The target was an EAL domain-containing protein from Enterobacteriaceae.

Target sequence: MPAGILGSLVLLLLWLRIRQNYLSPKRKLQRALEKHQLFLYYQPIIDIKTEKCIGAEALLRWPGEQGQVMNPAEFIPLAEKEGMIEQVTDYVIDNVFRDLGAYLATHADRYVSINLSASDFHTSRLIARTNQKTEQHAVRPQQIKFLK

Starting minibinder sequence: MKTELKIEEDDGGIVASYEITKGDLRIVAWLESSEDEDGEPEYTIYVNLYDDSKPDADPVFLGEQEIETSDLEDAIAEMVEMAELFADFLLDD

Predicted structure:
């Protein structure tokens, strides 16, 4: 077999192996968390009695490679399956305080709701992390609400 | 609290913006237009929070909302309402 044909086959096989390792859903989620590629949106919550917005729900979003936001129904089950749900929840908590910690500290009757999955069932670590963050930012613990 | 509404701003498809200021804090909502499959205008609201006491900090992205109306006046009213909700939440008003 000519040396040029053999070299091309080696390069093709290397390219195929790299392609097979590229785009793993777990690896994509790990990198997105590490590179801070997920974002929070906030949905205002209106108090029916006062008709004022005193809270917001934090909503996690993961933009895809082509700018399309991935459906949460796709990446939350992946995080649960791959044992990454605690990393996802920690990411949300950290970003709520990065985004709004200073403002919550000066607005004691305002709150943010954070959604939990069923896999967040073992909550002592979650509570400890949240308490550390509320202390660091001078936020009252009741200003962070967890929803299932 | 100081408010300012601007219409027909020619900046990347922005057709309106609304700013609520209290001290160094500014909530800025803006309205972007595009066209749907039928050629009708579609509007999307974006809202940011700026802290002018920290000029090197990135603004906080608060959210976005696609609007079902093709009526510009209705879209502006929804943009203003969304900004006022975030001002209630963040600006002590």
């Amino acid at each position: 077999m000519p040396a040029g044909i053999l070299g091309s086959l080696v390069l093709l096989l290397l390219w195929l192996r790299i392609r097979q390792n590229y785009l793993s859903p777990k690896r994509k989620l790990q990198r997105a968390l590490e590179k801070h590629q997920l974002f929070l949106y906030y949905q205002p919550i209106i108090d029916i009695k006062t008709e004022k917005c005193i809270g917001a729900e934090a909503l996690l979003r993961w933009p895809g490679e082509q700018g399309q936001v991935m459906n949460p129904a796709e990446f939350i089950p992946l995080a649960e399956k791959e044992g990454m749900i605690e990393q996802v929840t920690d990411y949300v908590i950290d970003n709520v305080f990065r985004d709004l910690g200073a403002y919550l500290a000066t607005h004691a009757d305002r709150y943010v709701s954070i959604n939990l999955s069923a896999s967040d069932f073992h909550t002592s670590r979650l509570i400890a992390r949240t308490n550390q963050k509320t202390e660091q930012h001078a936020v009252r613990p009741q200003q962070i609400k967890f929803l299932k | 609290m100081k408010t300012e509404l601007k219409i027909e701003e020619d900046d990347g498809g922005i057709v309106a913006s609304y700013e609520i200021t209290k001290g160094d804090l500014r909530i800025v909502a803006w309205l972007e237009s595009s066209e749907d499959e039928d050629g009708e205008p579609e509007y999307t609201i974006y809202v940011n929070l700026y802290d002018d006491s920290k000029p090197d900090a990135d603004p906080v992205f608060l959210g976005e909302q696609e609007i079902e109306t093709s009526d510009l006046e209705d879209a502006i009213a929804e943009m203003v309402e969304m900004a006022e909700l975030f001002a209630d939440f963040l600006l002590d008003d």

All structures and effects on binding described here come from computed models of the complex and their assessment, not from measurements.

The first step changed binder Leu49 to Asn. This leucine sat on strand 4 and rested against the target's Tyr103. Predicted binding was reduced, so the starting design remained the parent sequence, the best design so far and the one on which each new replacement was made. Asn49 made no steady contact with the target, probably because a small polar amide is a poor substitute for a hydrocarbon surface beside an aromatic ring.

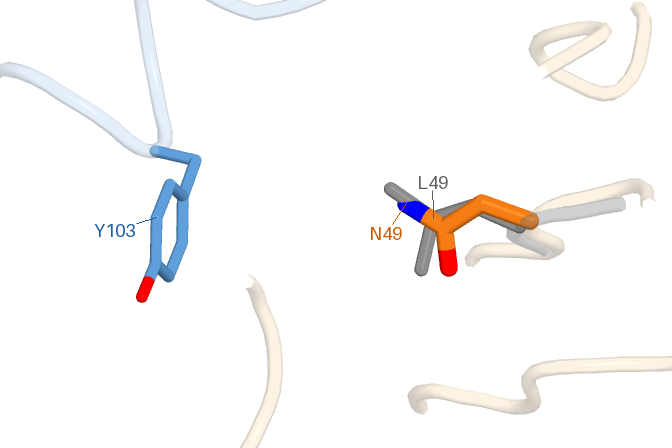
Leu49 to Asn is shown beside target Tyr103, with the old side chain in gray, the new one in orange and target residues in blue. The close-ups each come from a single predicted structure, whose polar contacts are dashed; some don't hold up in repeat predictions, and the text doesn't count them.

The second step changed Leu62 to Met on binder strand 5, where the leucine's backbone formed a hydrogen bond with the backbone of target Tyr42. This reduced predicted binding, and the replacement was dropped. Met62 kept the hydrogen bond and even added packing against Tyr42, so the contacts do not explain the loss.

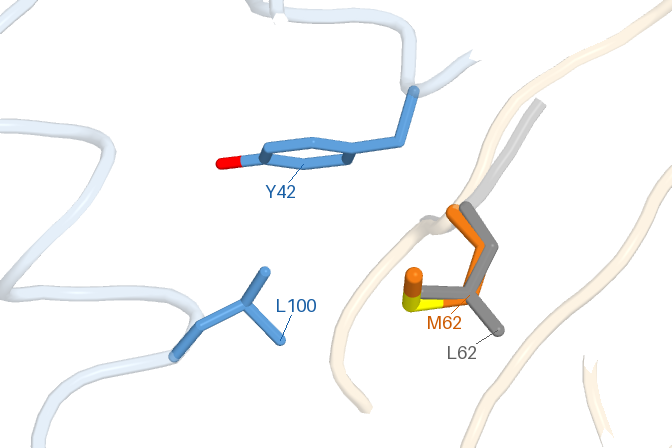
Leu62 to Met is shown with target Tyr42 and Leu100.

Next came two replacements together, Phe61 to Ala and Phe89 to Val. Phe61, on binder strand 5, lay against target Tyr41. Phe89, on helix 1, nestled among target Cys53, Ile54, Gly55, Ala56 and Arg110, and its backbone formed hydrogen bonds to Cys53 and Arg110. Predicted binding was greatly reduced, and both phenylalanines were retained. The variant could not be placed on the target with confidence. Losing two large rings plausibly removed too much packing, although this step cannot divide the blame between them.

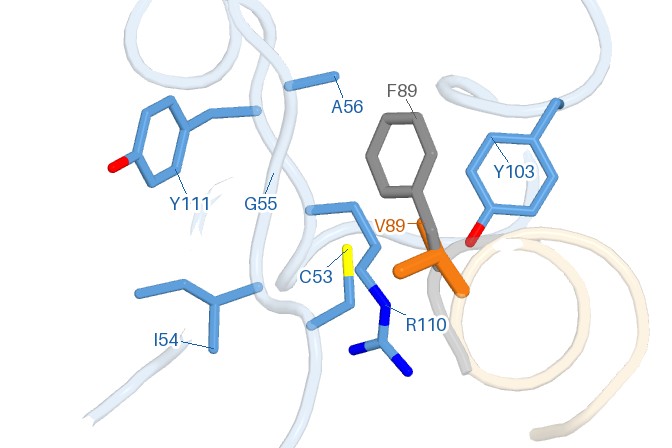
Phe89 to Val is shown among target Cys53 through Ala56, Tyr103, Arg110 and Tyr111.

The fourth step changed Leu91 to Asp on binder helix 1, at a residue that only grazed target His107. The result was a large reduction in predicted binding, and the leucine stayed. No reliable bound arrangement emerged. So faint a contact hardly accounts for this; one possibility is that a short, charged side chain disturbed the helix or its packing within the binder.

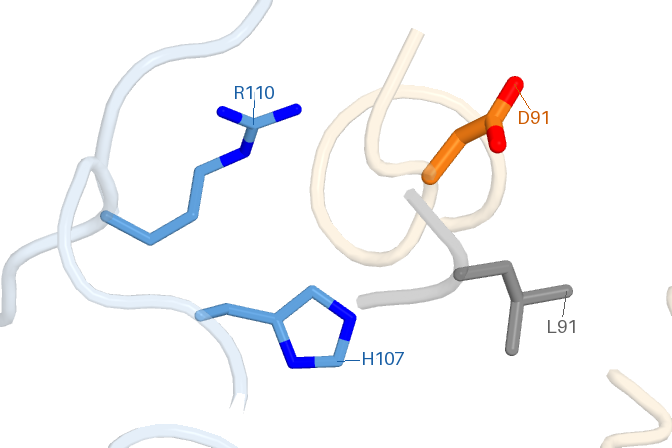
Leu91 to Asp is shown near target His107 and Arg110.

The fifth step paired Asp51 to Thr with Leu90 to Met. Asp51, on binder strand 4, brushed target Tyr103, while the backbone of Leu90, on helix 1, made a hydrogen bond to target His107. Together they sharply reduced predicted binding, and neither was kept. The binder's position became uncertain, leaving no new contacts to interpret and no way to tell which replacement was responsible.

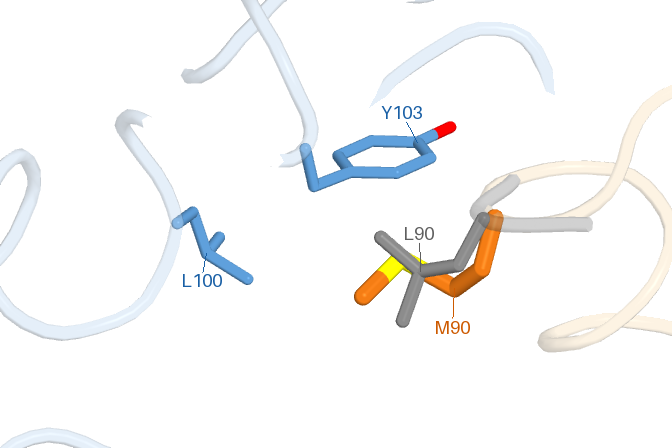
Leu90 to Met is shown with target Leu100 and Tyr103.

The sixth step changed binder Leu62 to Ile, at the backbone link to target Tyr42. Predicted binding was reduced, and the parent sequence stood. Ile62 preserved the hydrogen bond, as methionine had. Since both fared worse with that bond intact, leucine's particular shape may matter in a way the contacts do not reveal.

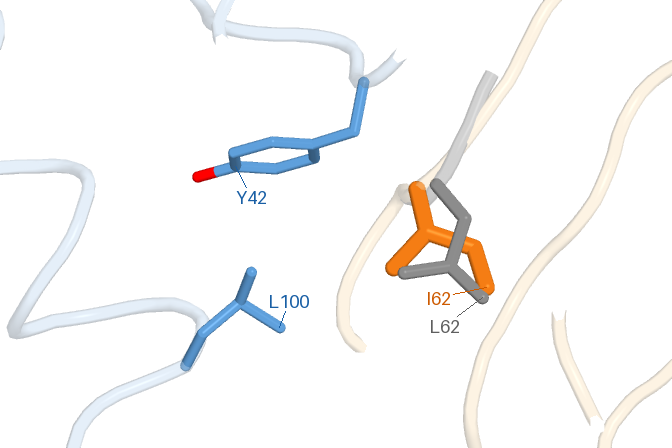
Leu62 to Ile is shown beside target Tyr42 and Leu100.

The seventh step combined Val60 to Glu with Phe89 to Tyr. Val60, on binder strand 5, leaned on target Asp99, and Phe89 occupied the site along target Cys53 through Ala56. Predicted binding was strongly reduced, so the pair was discarded. The model gave no trustworthy placement for the binder. Glutamate might be repelled by Asp99, and tyrosine's extra hydroxyl might crowd a snug site, but neither idea was tested alone.

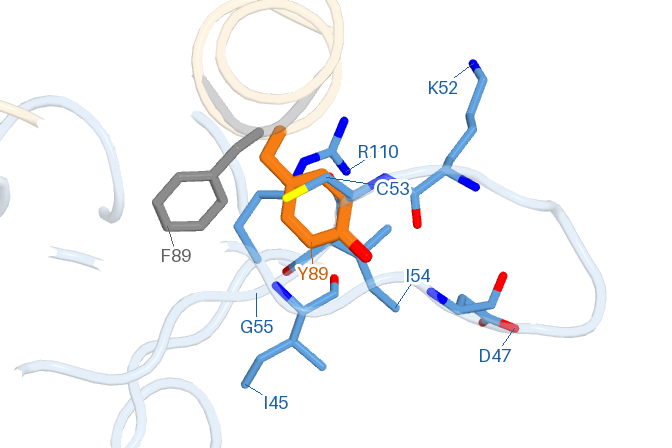
Phe89 to Tyr, laid onto the parent's pose, is shown with target Ile45, Asp47, Lys52 through Gly55 and Arg110.

The eighth step changed Leu49 to Arg, at the binder leucine that lay against target Tyr103. This replacement reduced predicted binding and was set aside. Arg49 only skimmed Tyr103. Elsewhere, binder Leu90 gained packing against target Leu100, and the backbone of binder Leu91 gained a hydrogen bond to Tyr103, but these did not compensate. Asparagine and arginine together suggested that position 49 serves the tyrosine best with a nonpolar side chain.

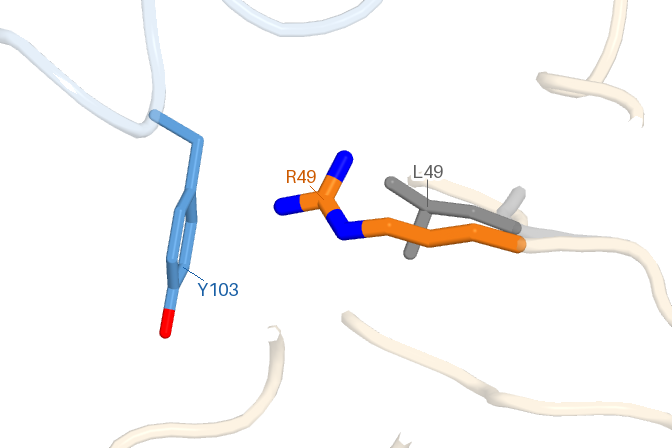
Leu49 to Arg is shown next to target Tyr103.

The ninth step changed binder Leu90 to Asn, where the backbone had been hydrogen bonded to target His107. Predicted binding was greatly reduced, and Leu90 was retained. The binder no longer had a dependable position on the target. A backbone bond does not in itself require leucine, so the side chain probably contributed through its fit or its support of the helix, a structure that asparagine tends to disfavor.

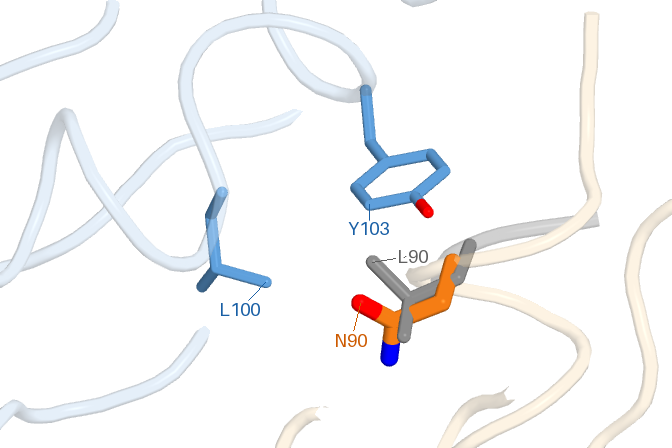
Leu90 to Asn, superimposed on the parent's pose, is shown with target Leu100 and Tyr103.

The tenth step joined Leu25 to Phe with Glu64 to Gln. Leu25, on binder strand 3, touched target Tyr103, and Glu64, on strand 5, lay against target Tyr41. Predicted binding was essentially unchanged, and the parent sequence was kept. Both new residues maintained the packing, and Gln64 added a hydrogen bond to Tyr41. Either both replacements were nearly neutral or their effects cancelled.

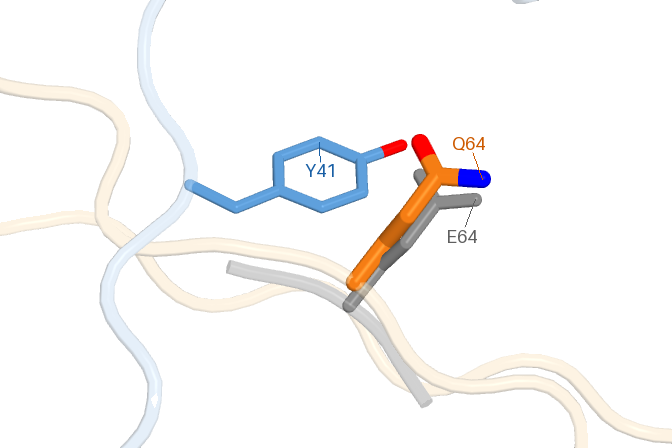
Glu64 to Gln is shown beside target Tyr41.

The eleventh step changed Asp51 to Val and Glu64 to Leu, at binder residues that respectively grazed target Tyr103 and rested on target Tyr41. These left predicted binding about the same, and neither was carried forward. Val51 still made only glancing contact, and Leu64 still met Tyr41. Apparently the two negative charges were dispensable, at least when removed together.

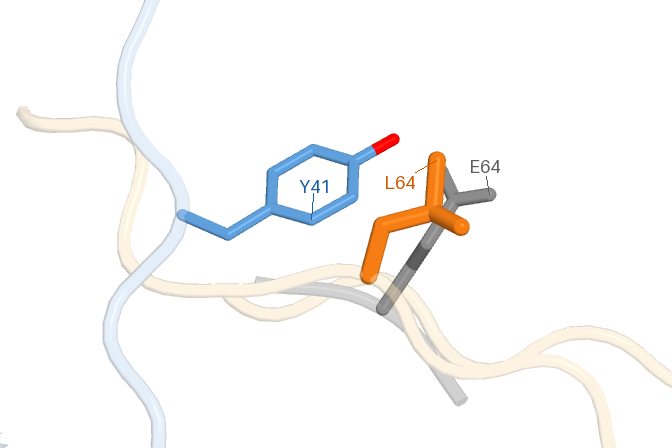
Glu64 to Leu is shown with target Tyr41.

The twelfth step changed binder Phe89 to Ile by itself, in the site lined by target Cys53 through Ala56 and Arg110. Predicted binding was severely reduced, and phenylalanine stayed. The complex could not be modelled with confidence. Isoleucine is also hydrophobic, so that property alone seemed insufficient. A need for a flat, unsubstituted ring would fit this result and the paired steps containing valine and tyrosine.

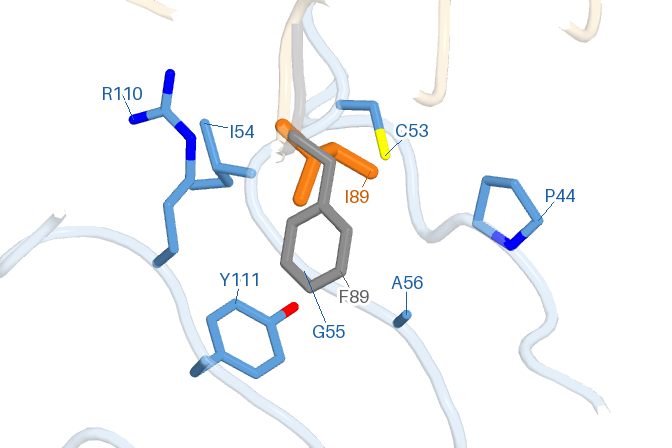
Phe89 to Ile, overlaid on the parent's pose, is shown among target Pro44, Cys53 through Ala56, Arg110 and Tyr111.

The thirteenth step changed Asp88 to Gln on binder helix 1. The aspartate touched target Cys53, and its backbone formed a hydrogen bond to target Arg110. Predicted binding improved, and this variant became the parent sequence. Gln88 kept both interactions and added a hydrogen bond to the backbone of Cys53. Glutamine is longer than aspartate and can donate hydrogen bonds as well as accept them, which probably let it engage that target strand.

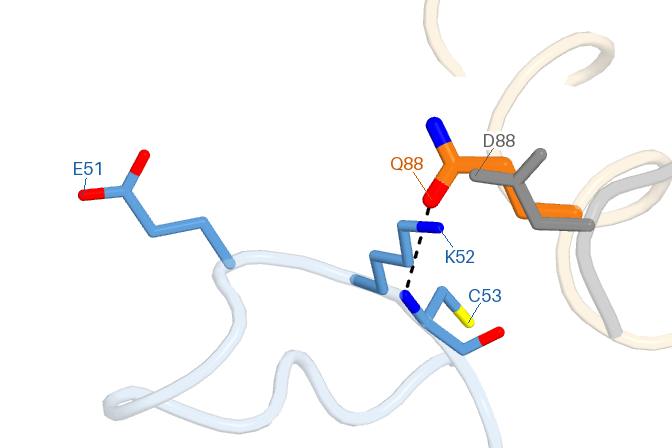
Asp88 to Gln is shown with target Glu51, Lys52 and Cys53.

The fourteenth step changed binder Val60 to Ile, where the valine leaned on target Asp99. There was no appreciable change in predicted binding, so valine remained. Ile60 touched the same aspartate, and its extra carbon seemingly found nothing more to engage.

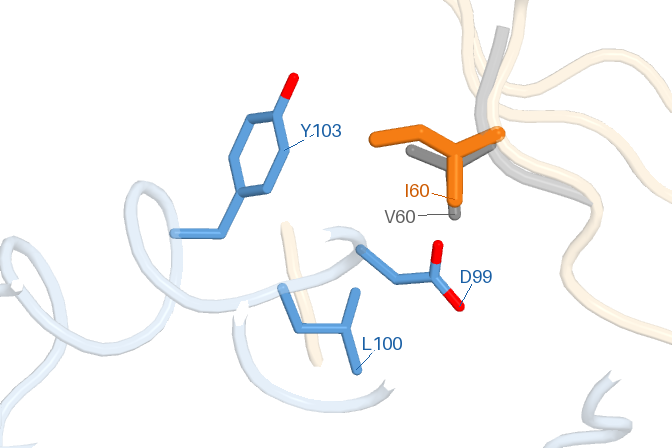
Val60 to Ile is shown near target Asp99, Leu100 and Tyr103.

The fifteenth step changed binder Glu64 to Phe. In the current parent sequence, the glutamate both lay against target Tyr41 and formed a hydrogen bond with it. The replacement improved predicted binding and was carried forward alongside Gln88. Phe64 gave up the hydrogen bond but kept the packing. A broad aromatic face probably suited the tyrosine ring better, which would agree with the lack of gain from glutamine and leucine, though those were only tried in pairs.

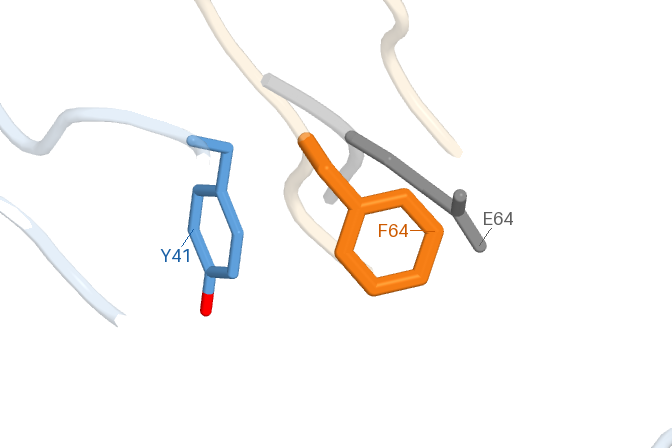
Glu64 to Phe is shown next to target Tyr41.

The sixteenth step combined Leu25 to Asp with Asp92 to Glu. Binder Leu25 rested on target Tyr103, while Asp92, in the loop after helix 1, made a backbone hydrogen bond to target Arg110. Predicted binding was improved, and both replacements entered the parent sequence. Asp25 stayed against Tyr103 and added a hydrogen bond to it. The backbone of Glu92 bonded to target His107 as well as Arg110, and binder Leu91 now settled against Tyr103. Any of these additions could have helped, so neither replacement can take the credit alone.

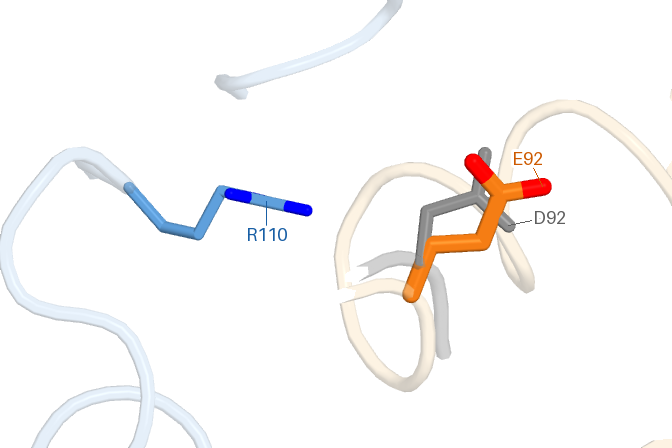
Asp92 to Glu is shown with target Arg110.

The seventeenth step changed Leu85 to Ala on binder helix 1, where the leucine contacted target Pro44, Ile46 and Cys53. Predicted binding was practically unchanged, and the leucine was kept. Ala85 lost Ile46 but still reached Pro44 and Cys53, suggesting that the contact with Ile46 contributed little.

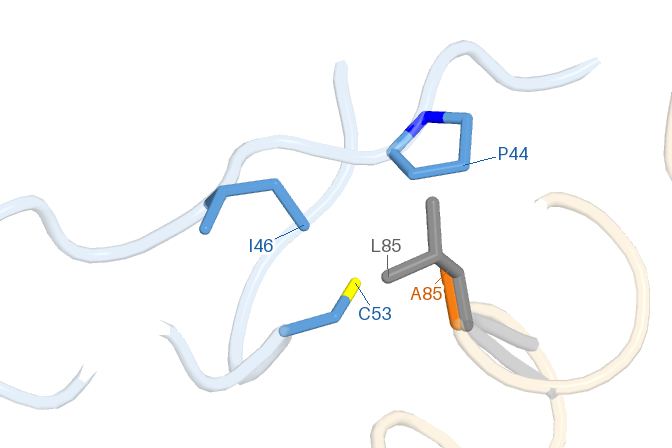
Leu85 to Ala is shown among target Pro44, Ile46 and Cys53.

The best design was therefore the one from the sixteenth step, carrying Leu25 to Asp, Glu64 to Phe, Asp88 to Gln and Asp92 to Glu. Its predicted binding was greatly improved over the start, and its interface was modelled with confidence.

Final minibinder sequence: MKTELKIEEDDGGIVASYEITKGDDRIVAWLESSEDEDGEPEYTIYVNLYDDSKPDADPVFLGFQEIETSDLEDAIAEMVEMAELFAQFLLED

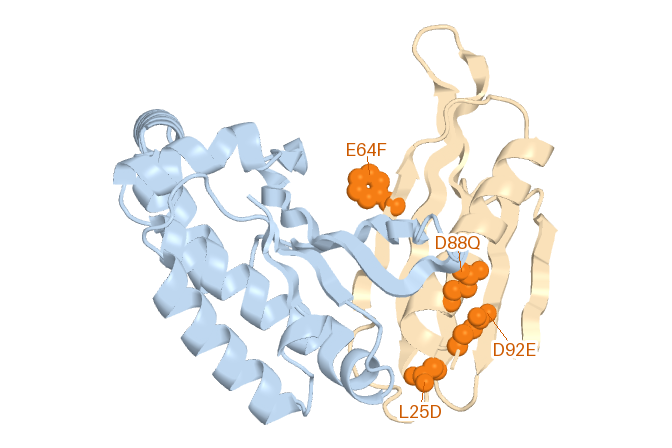
The whole final complex is shown with the target in pale blue, the binder in pale orange and the side chains that differ from the start as orange spheres.

Overall, the predictions favored a binder anchored by the end of helix 1. They called for phenylalanine at position 89, against target Cys53 through Ala56 and Arg110, and leucines at 90 and 91, which ended up against the target helix bearing Leu100 and Tyr103. Glutamine was preferred to aspartate at 88, where it reached the backbone of target Cys53, while position 85 tolerated a smaller side chain.

Along binder strand 5, the predictions favored leucine at 62, with its backbone paired to target Tyr42, and an aromatic ring at 64 against target Tyr41. Binder Phe61 shared that tyrosine, although its importance was never isolated, and either valine or isoleucine served at 60. Around target Tyr103, they favored leucine at binder position 49, and aspartate at 25 when accompanied by glutamate at 92.

The choices to avoid, by these predictions, were polar or charged residues at 49, methionine or isoleucine at 62, short polar residues at 90 or 91, and the loss of phenylalanine at 89. Every step that altered binder positions 89 through 91 greatly reduced predicted binding.